# Side-chain preferences of a minibinder against a DUF427 domain-containing protein

A loop tryptophan, touched by several binder side chains at once, is the most distinctive residue of this site on the DUF427 domain-containing protein. The binder is an 89-residue miniprotein. Every structure and every verdict on binding here comes from computation, not from experiment.

Target sequence: MPVAKWNGTVLAKSDTYETVEGNIYFPPDSLVREHFKPSATHTTCPWKGEASYYSVEVDGKTNADAAWYYPEPKPAASNIQGHVAFWKGVTVER

Starting binder sequence: GGFPMYVNPDLSEESMEEIGLKVFQLFDKNPDENELIFEHKGKTYLAIRTKKYDEESEYEEDNDYYIIEVYLLKDSGEWLLILKYMKLE

The two are predicted to dock like this:
């Protein structure tokens, strides 16, 4: 069961997930929402579409843009709509 | 914010999506390669990926990404940049 953690805190945990390009994408309902802050950062993938970002906040510390998701993915990435992947020191245990 | 994707004005959205997916699949099948030539709908393309690091991050793990560039071989024999984008991890 994948578990995403930062600073000793669980950010997401789910036995249902997607894997794309080696990244685990957590369902939107598996997020511990209090730790996620919206970000104005966007990036674009030609086949997945536009990625939106969250910053992660734990115990008054912020990891800027540490999570990304595709709210309106292109057809080939429809399976990850709203699912969240992590980087920048967020650990994901399988 | 973020790294904006470059798309050549003459590249249709459908072609951008198809080429982007093809490039992903090719690098997935060829994990040790950083440059690949391929054909798509009768045209020849070159895909190049370059590893980058977020140097401002305090974290040493999972802070790298790729810049992907795709070129079309024109009838003239010149390579034309048609796509440039960021790929996380």
């Amino acid at each position: 069961m994948p578990v995403a953690k930062w600073n000793g805190t669980v950010l997401a945990k789910s036995d249902t997930y997607e894997t794309v390009e080696g990244n685990i994408y957590f369902p939107p309902d598996s997020l511990v929402r209090e730790h996620f802050k919206p970000s104005a950062t966007h990036t674009t993938c030609p086949w997945k579409g536009e990625a939106s970002y969250y910053s992660v906040e734990v115990d008054g510390k912020t990891n800027a843009d540490a999570a990304w998701y595709y709210p309106e993915p292109k057809p080939a990435a429809s399976n990850i709509q709203g699912h969240v992947a992590f980087w920048k020191g967020v650990t994901v245990e399988r | 914010g973020g790294f904006p994707m470059y798309v050549n004005p003459d590249l249709s959205e459908e072609s951008m999506e198809e080429i982007g997916l093809k490039v992903f699949q090719l690098f997935d099948k060829n994990p040790d390669e950083n440059e690949l030539i391929f054909e798509h709908k009768g045209k020849t393309y070159l895909a190049i990926r370059t590893k980058k690091y977020d140097e401002e991050s305090e974290y040493e793990e999972d802070n790298d990404y790729y810049i992907i560039e795709v070129y079309l071989l024109k009838d003239s024999g010149e390579w034309l940049l048609i796509l440039k984008y960021m790929k996380l991890e």

That tryptophan is the target's W87, and in the starting model it meets binder Y65, M86 and L88. A binder loop runs alongside target K88 and G89, pairing with them through backbone hydrogen bonds. The binder's first helix lies across target P46 and W47, and its E13 and E17 form salt bridges with target K74. Each candidate is made from, and compared with, the baseline, meaning the best design up to that point.

## The binder loops around target W87

The change Y59→N is predicted to weaken binding. From its place in a binder loop, the tyrosine rests against target W6, N63, K88 and G89, whereas asparagine reaches only G89. A broad aromatic ring probably covers this surface in a way that a short amide cannot, and Y59 stays.

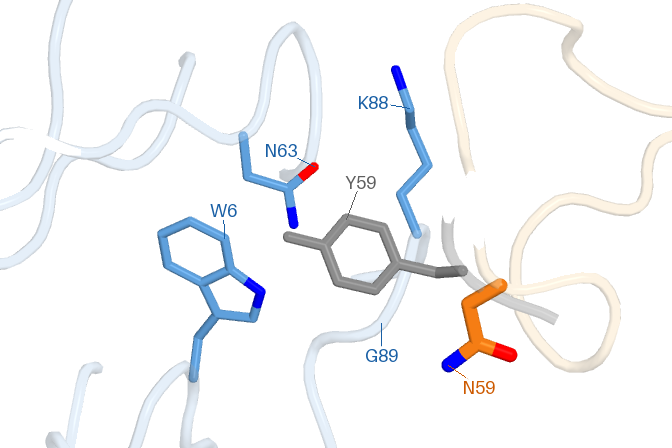
Binder Y59→N beside target W6, N63, K88 and G89, with the old side chain in gray, the new one in orange and target residues in blue. The close-ups each come from a single predicted structure, whose polar contacts are dashed; the discussion ignores those that don't recur across predictions.

Made together, D62→N and D64→Y are predicted to be advantageous. Binder position 62, in the same loop, keeps its backbone pairing with target K88, and as asparagine it also lies against target W87 and hydrogen-bonds to the backbone of target F86. Position 64, in the third strand, only grazes W87 with either side chain. The contacts point toward the amide, which can donate a hydrogen bond where aspartate cannot, but the paired changes do not allow credit to be assigned. Both enter the baseline.

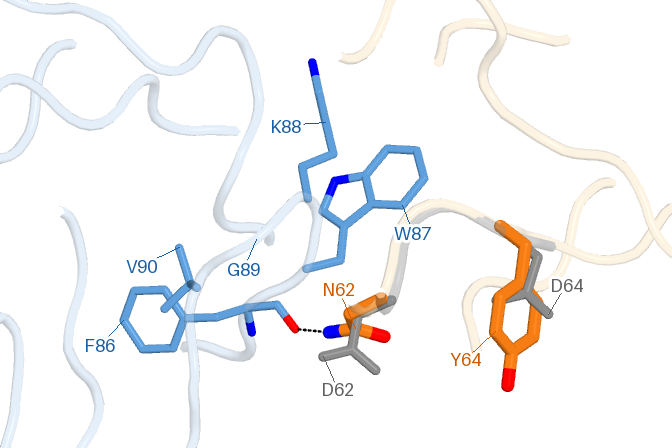
Binder D62→N and D64→Y alongside the target stretch from F86 to V90.

Near the binder's C-terminus, L88→F is predicted to diminish binding. The loop leucine sits against an aromatic cluster of target Y53, W68 and W87. Phenylalanine keeps those partners and shows a backbone hydrogen bond to target N23. Elsewhere, binder N62 gains a backbone pairing with target G89, while binder Y59 loses touch with target N63. The larger ring may shift the binder unfavorably, although the contacts give no clear cause. Leucine is retained.

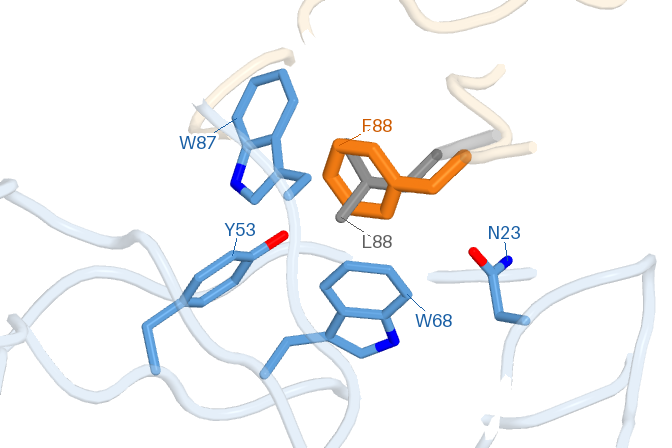
Binder L88→F among target N23, Y53, W68 and W87.

The candidate combining E61→F with L88→A is predicted to be damaging. In its loop, binder F61 preserves the backbone bond to target G89 and adds packing against G89 and T91. Binder A88, however, touches only target W68, giving up Y53 and W87. An underfilled aromatic cluster is the likelier explanation, though neither change is tested alone, and neither is kept.

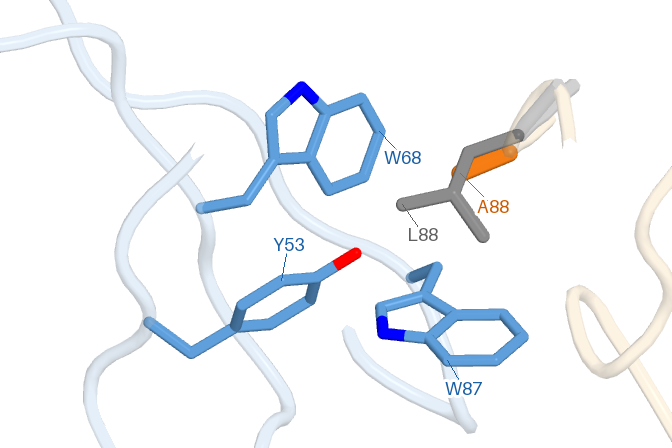
Binder L88→A facing target Y53, W68 and W87.

With L88→I, the prediction is that binding stays about the same. Isoleucine reaches target Y53, W68 and W87 as leucine does, and shows the backbone bond to target N23, while binder D54 loses its packing against W87. Taken with phenylalanine and alanine, this suggests that the cluster suits an aliphatic side chain of about leucine's size. The baseline keeps L88.

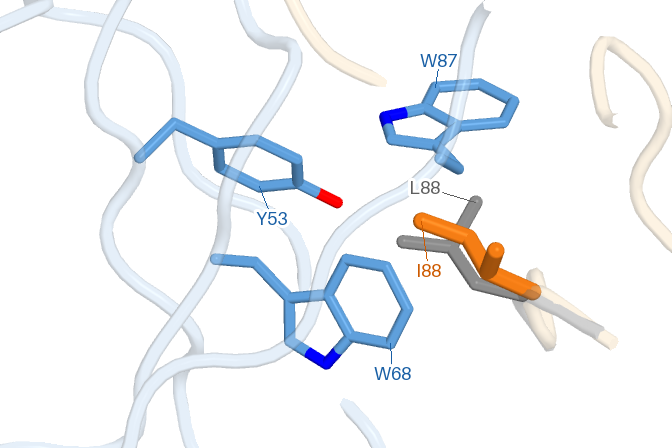
Binder L88→I against target Y53, W68 and W87.

Back in the loop beside target K88, N62→K is predicted to weaken binding. Lysine maintains the backbone pairing with K88 and the contact with target W87, but lacks the hydrogen bond to target F86. Binder D54 also comes away from W87, and binder Y59 from target N63. A long, positive side chain near the target's own lysine may unsettle the loop, so the missing bond need not be the cause. N62 remains.

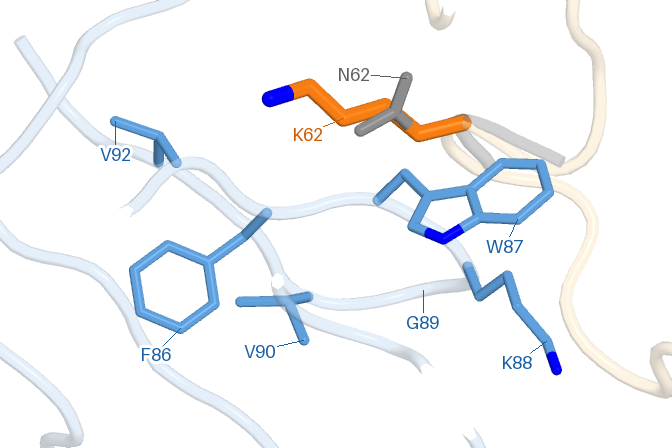
Binder N62→K near target F86, W87, K88, G89, V90 and V92.

The pair K87→L and E89→P is predicted to be tolerated, with no clear gain. Binder K87, in the fourth strand, lies against target E21, whereas leucine only brushes target E21 and K48. At the binder's terminus, proline keeps the backbone bond that E89 makes to target N23 and adds contact with target W87. Binder L83 comes to rest on target P46, and binder D54 leaves W87. These gains and losses may cancel, or each may matter little. The baseline is unchanged.

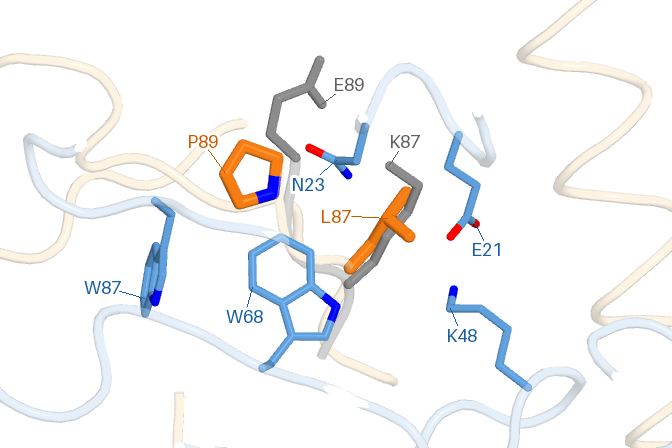
Binder K87→L and E89→P with target E21, N23, K48, W68 and W87.

Changing the binder's own loop asparagine, N63→L, is predicted to be severely damaging. The original residue makes only glancing contact with target W87, yet the candidate cannot be placed on the target with confidence. Direct contacts do not explain this. Asparagine often stabilizes turns through local hydrogen bonds and unusual backbone angles, so it may shape the loop that presents Y59 and N62. The change is discarded.

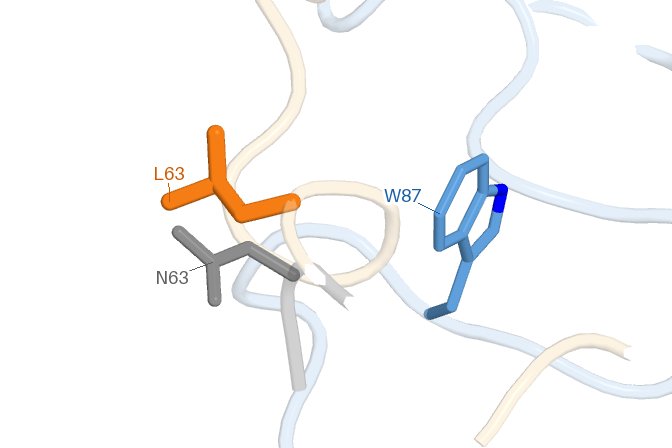
Binder N63→L near target W87, with the candidate laid onto the baseline's pose.

## The first helix and the edges of the site

In the first helix, E17→R together with G20→I is predicted to weaken binding sharply. Binder E17 lies against target K74 and forms a salt bridge with it, while binder G20 lightly touches target P46 and W47. No reliable bound arrangement emerges for the candidate. Arginine would set a positive charge opposite the lysine, and isoleucine would add bulk where glycine may let the helix approach closely. Either could be responsible, and both are left behind.

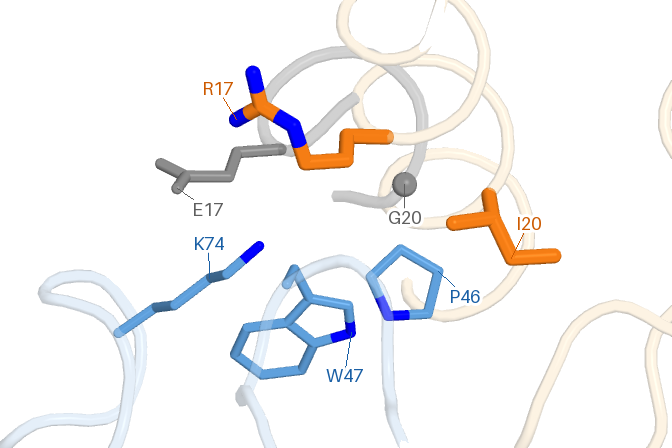
Binder E17→R and G20→I opposite target P46, W47 and K74.

The change E58→D is predicted to be neutral. Neither acid makes a lasting contact with the target from this binder loop position, even though neighboring Y59 does. Shortening the side chain while keeping its charge presumably leaves the interface undisturbed, and E58 stays in the baseline.

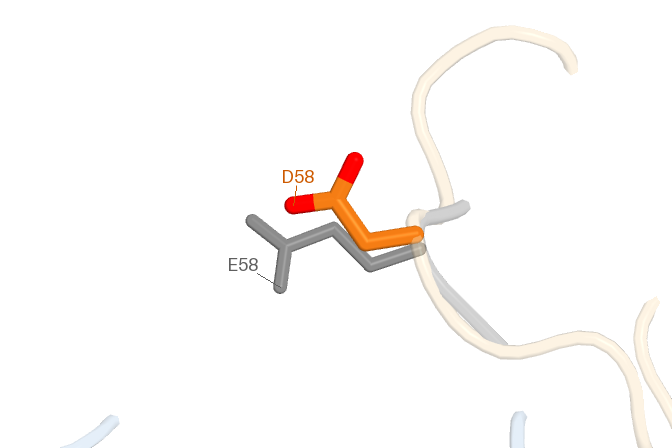
Binder E58→D, with no target residue close enough to be drawn.

Further along the first helix, F24→N is predicted to be tolerated, leaving binding about level. Both side chains lie against target E21 and W47. That a small amide can stand in for a phenyl ring suggests that the ring brings little net benefit beside the charged E21. The baseline is not replaced.

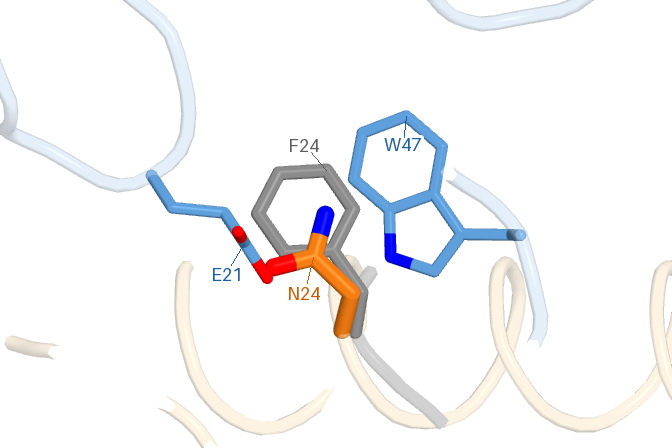
Binder F24→N next to target E21 and W47.

Combining N62→D with E89→P is predicted to leave binding essentially unchanged. Binder D62 keeps the contact with target W87 and the backbone pairing with target K88, but loses the bond to target F86. Binder P89 again holds the backbone bond to target N23 and adds contact with W87. Elsewhere, binder D54 leaves W87 and binder E61 loses its backbone bond to target G89. Proline may be compensating, or Y64 may contribute more to the earlier gain than its contacts suggest. The F86 bond therefore cannot be called essential. The baseline keeps N62 and E89.

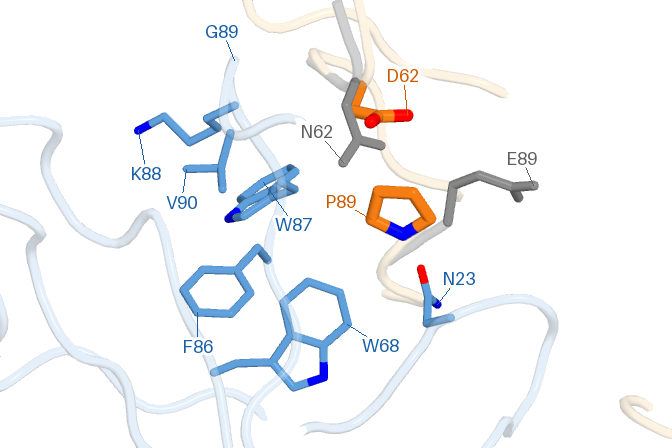
Binder N62→D and E89→P with target N23, W68 and the stretch from F86 to V90.

## Around target P46 and W47

The helix change L21→P is predicted to diminish binding greatly. Leucine rests on the ring of target W47, and with proline the model finds no dependable placement for the binder. Proline lacks the backbone amide hydrogen that a helix needs, so it probably distorts this segment as well as removing a hydrophobic contact. L21 is kept.

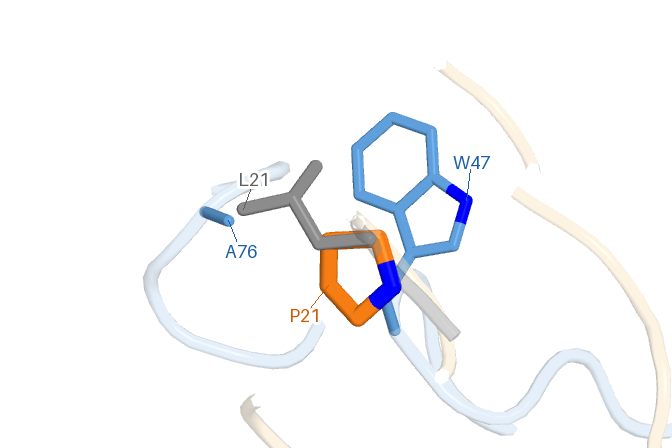
Binder L21→P near target W47 and A76, with the candidate superimposed on the baseline's pose.

A candidate carrying L21→V and E61→Y is predicted to be highly damaging. In the baseline, binder L21 meets target W47 and binder E61 pairs with the backbone of target G89. The candidate's position is too uncertain for new contacts to be read. Valine is shorter than leucine and less suited to a helix, which makes it a plausible cause. However, both candidates with an aromatic residue at 61 fare poorly, each alongside another change, so tyrosine cannot be cleared. Neither change is adopted.

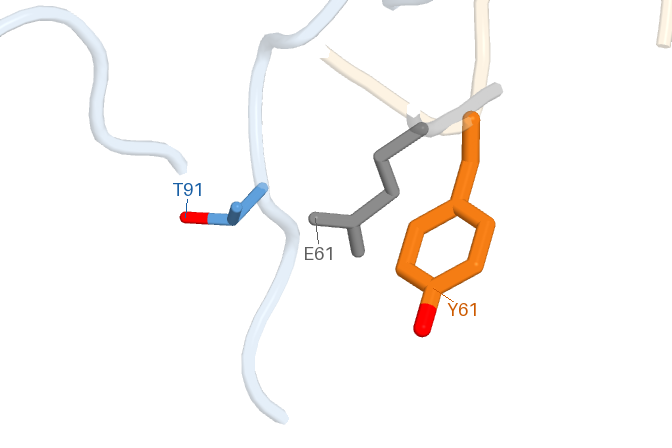
Binder E61→Y near target T91, with the candidate laid onto the baseline's pose.

In the fourth strand, Y85→W is predicted to strengthen binding. Tyrosine lies against target P46, and tryptophan keeps that contact while extending to target C45. Aromatic rings pair well with proline, and the larger indole probably covers more of this target loop. W85 joins the baseline.

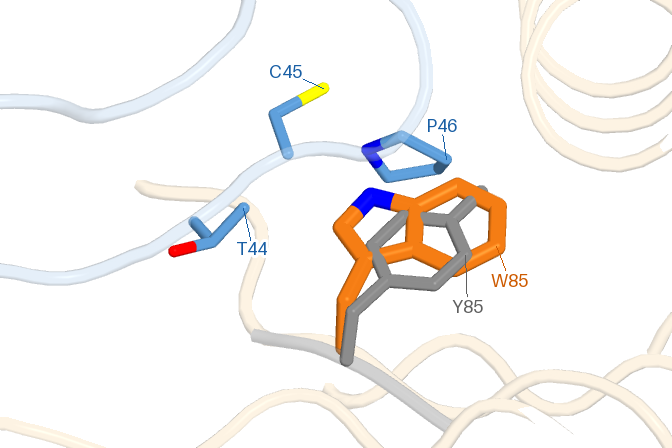
Binder Y85→W beside target T44, C45 and P46.

On that baseline, F24→S is predicted to boost binding substantially. Serine stays in contact with target E21 and W47, as phenylalanine does, and adds a hydrogen bond to E21, while binder L21 loses a contact with target A76. A small hydroxyl seems to suit the glutamate better than a nonpolar ring does. Polarity alone is probably not enough, since asparagine, tried before W85 was present, shows neither the bond nor the gain. S24 is carried forward.

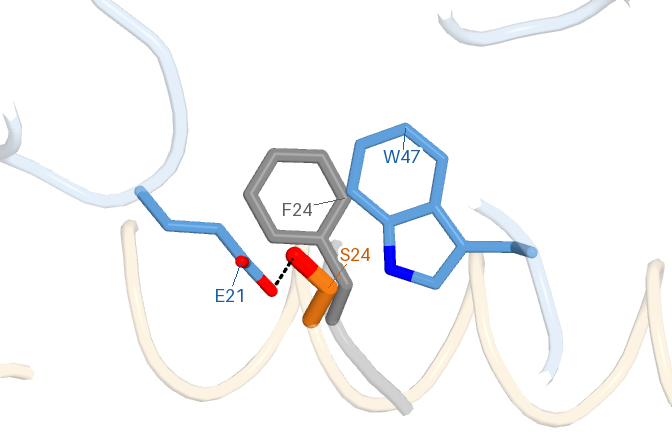
Binder F24→S next to target E21 and W47.

## The interface as a whole

The best design overall carries F24→S, D62→N, D64→Y and Y85→W. It is predicted to bind far better than the start, and its interface is modelled with confidence. In this model binder N62 hydrogen-bonds to the backbone of target V90 rather than F86, so its exact partner is uncertain.

Final binder sequence: GGFPMYVNPDLSEESMEEIGLKVSQLFDKNPDENELIFEHKGKTYLAIRTKKYDEESEYEENNYYYIIEVYLLKDSGEWLLILKWMKLE

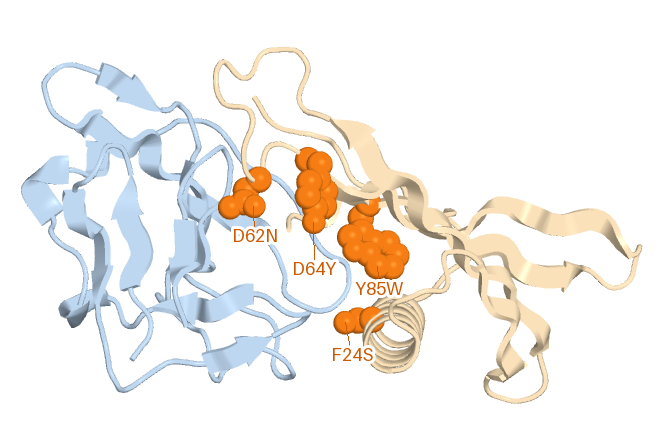
The whole final complex, with the target in pale blue, the binder in pale orange and the side chains that differ from the start as orange spheres.

Around target P46 and W47, the predictions favor an intact binder helix with leucine at 21, serine at 24 to hydrogen-bond with target E21, and a strand tryptophan at 85 to cover target C45 and P46. They also support keeping glycine at 20 and an acid at 17 opposite target K74, although those positions are only tested together.

Around target W87, they favor leucine or isoleucine at binder position 88 and tyrosine at 59. The loop that pairs with the backbone of target K88 and G89 does best with asparagine at 63, while asparagine at 62 and tyrosine at 64 are supported only as a pair. Binder positions 58, 87 and 89 accept the changes tried.

The predictions argue against proline within the helix, lysine at 62, leucine at 63, a short amide at 59 and phenylalanine at 88. On the weaker evidence of paired changes, they also discourage a positive charge at 17, bulk at 20, valine at 21, an aromatic ring at 61 and alanine at 88.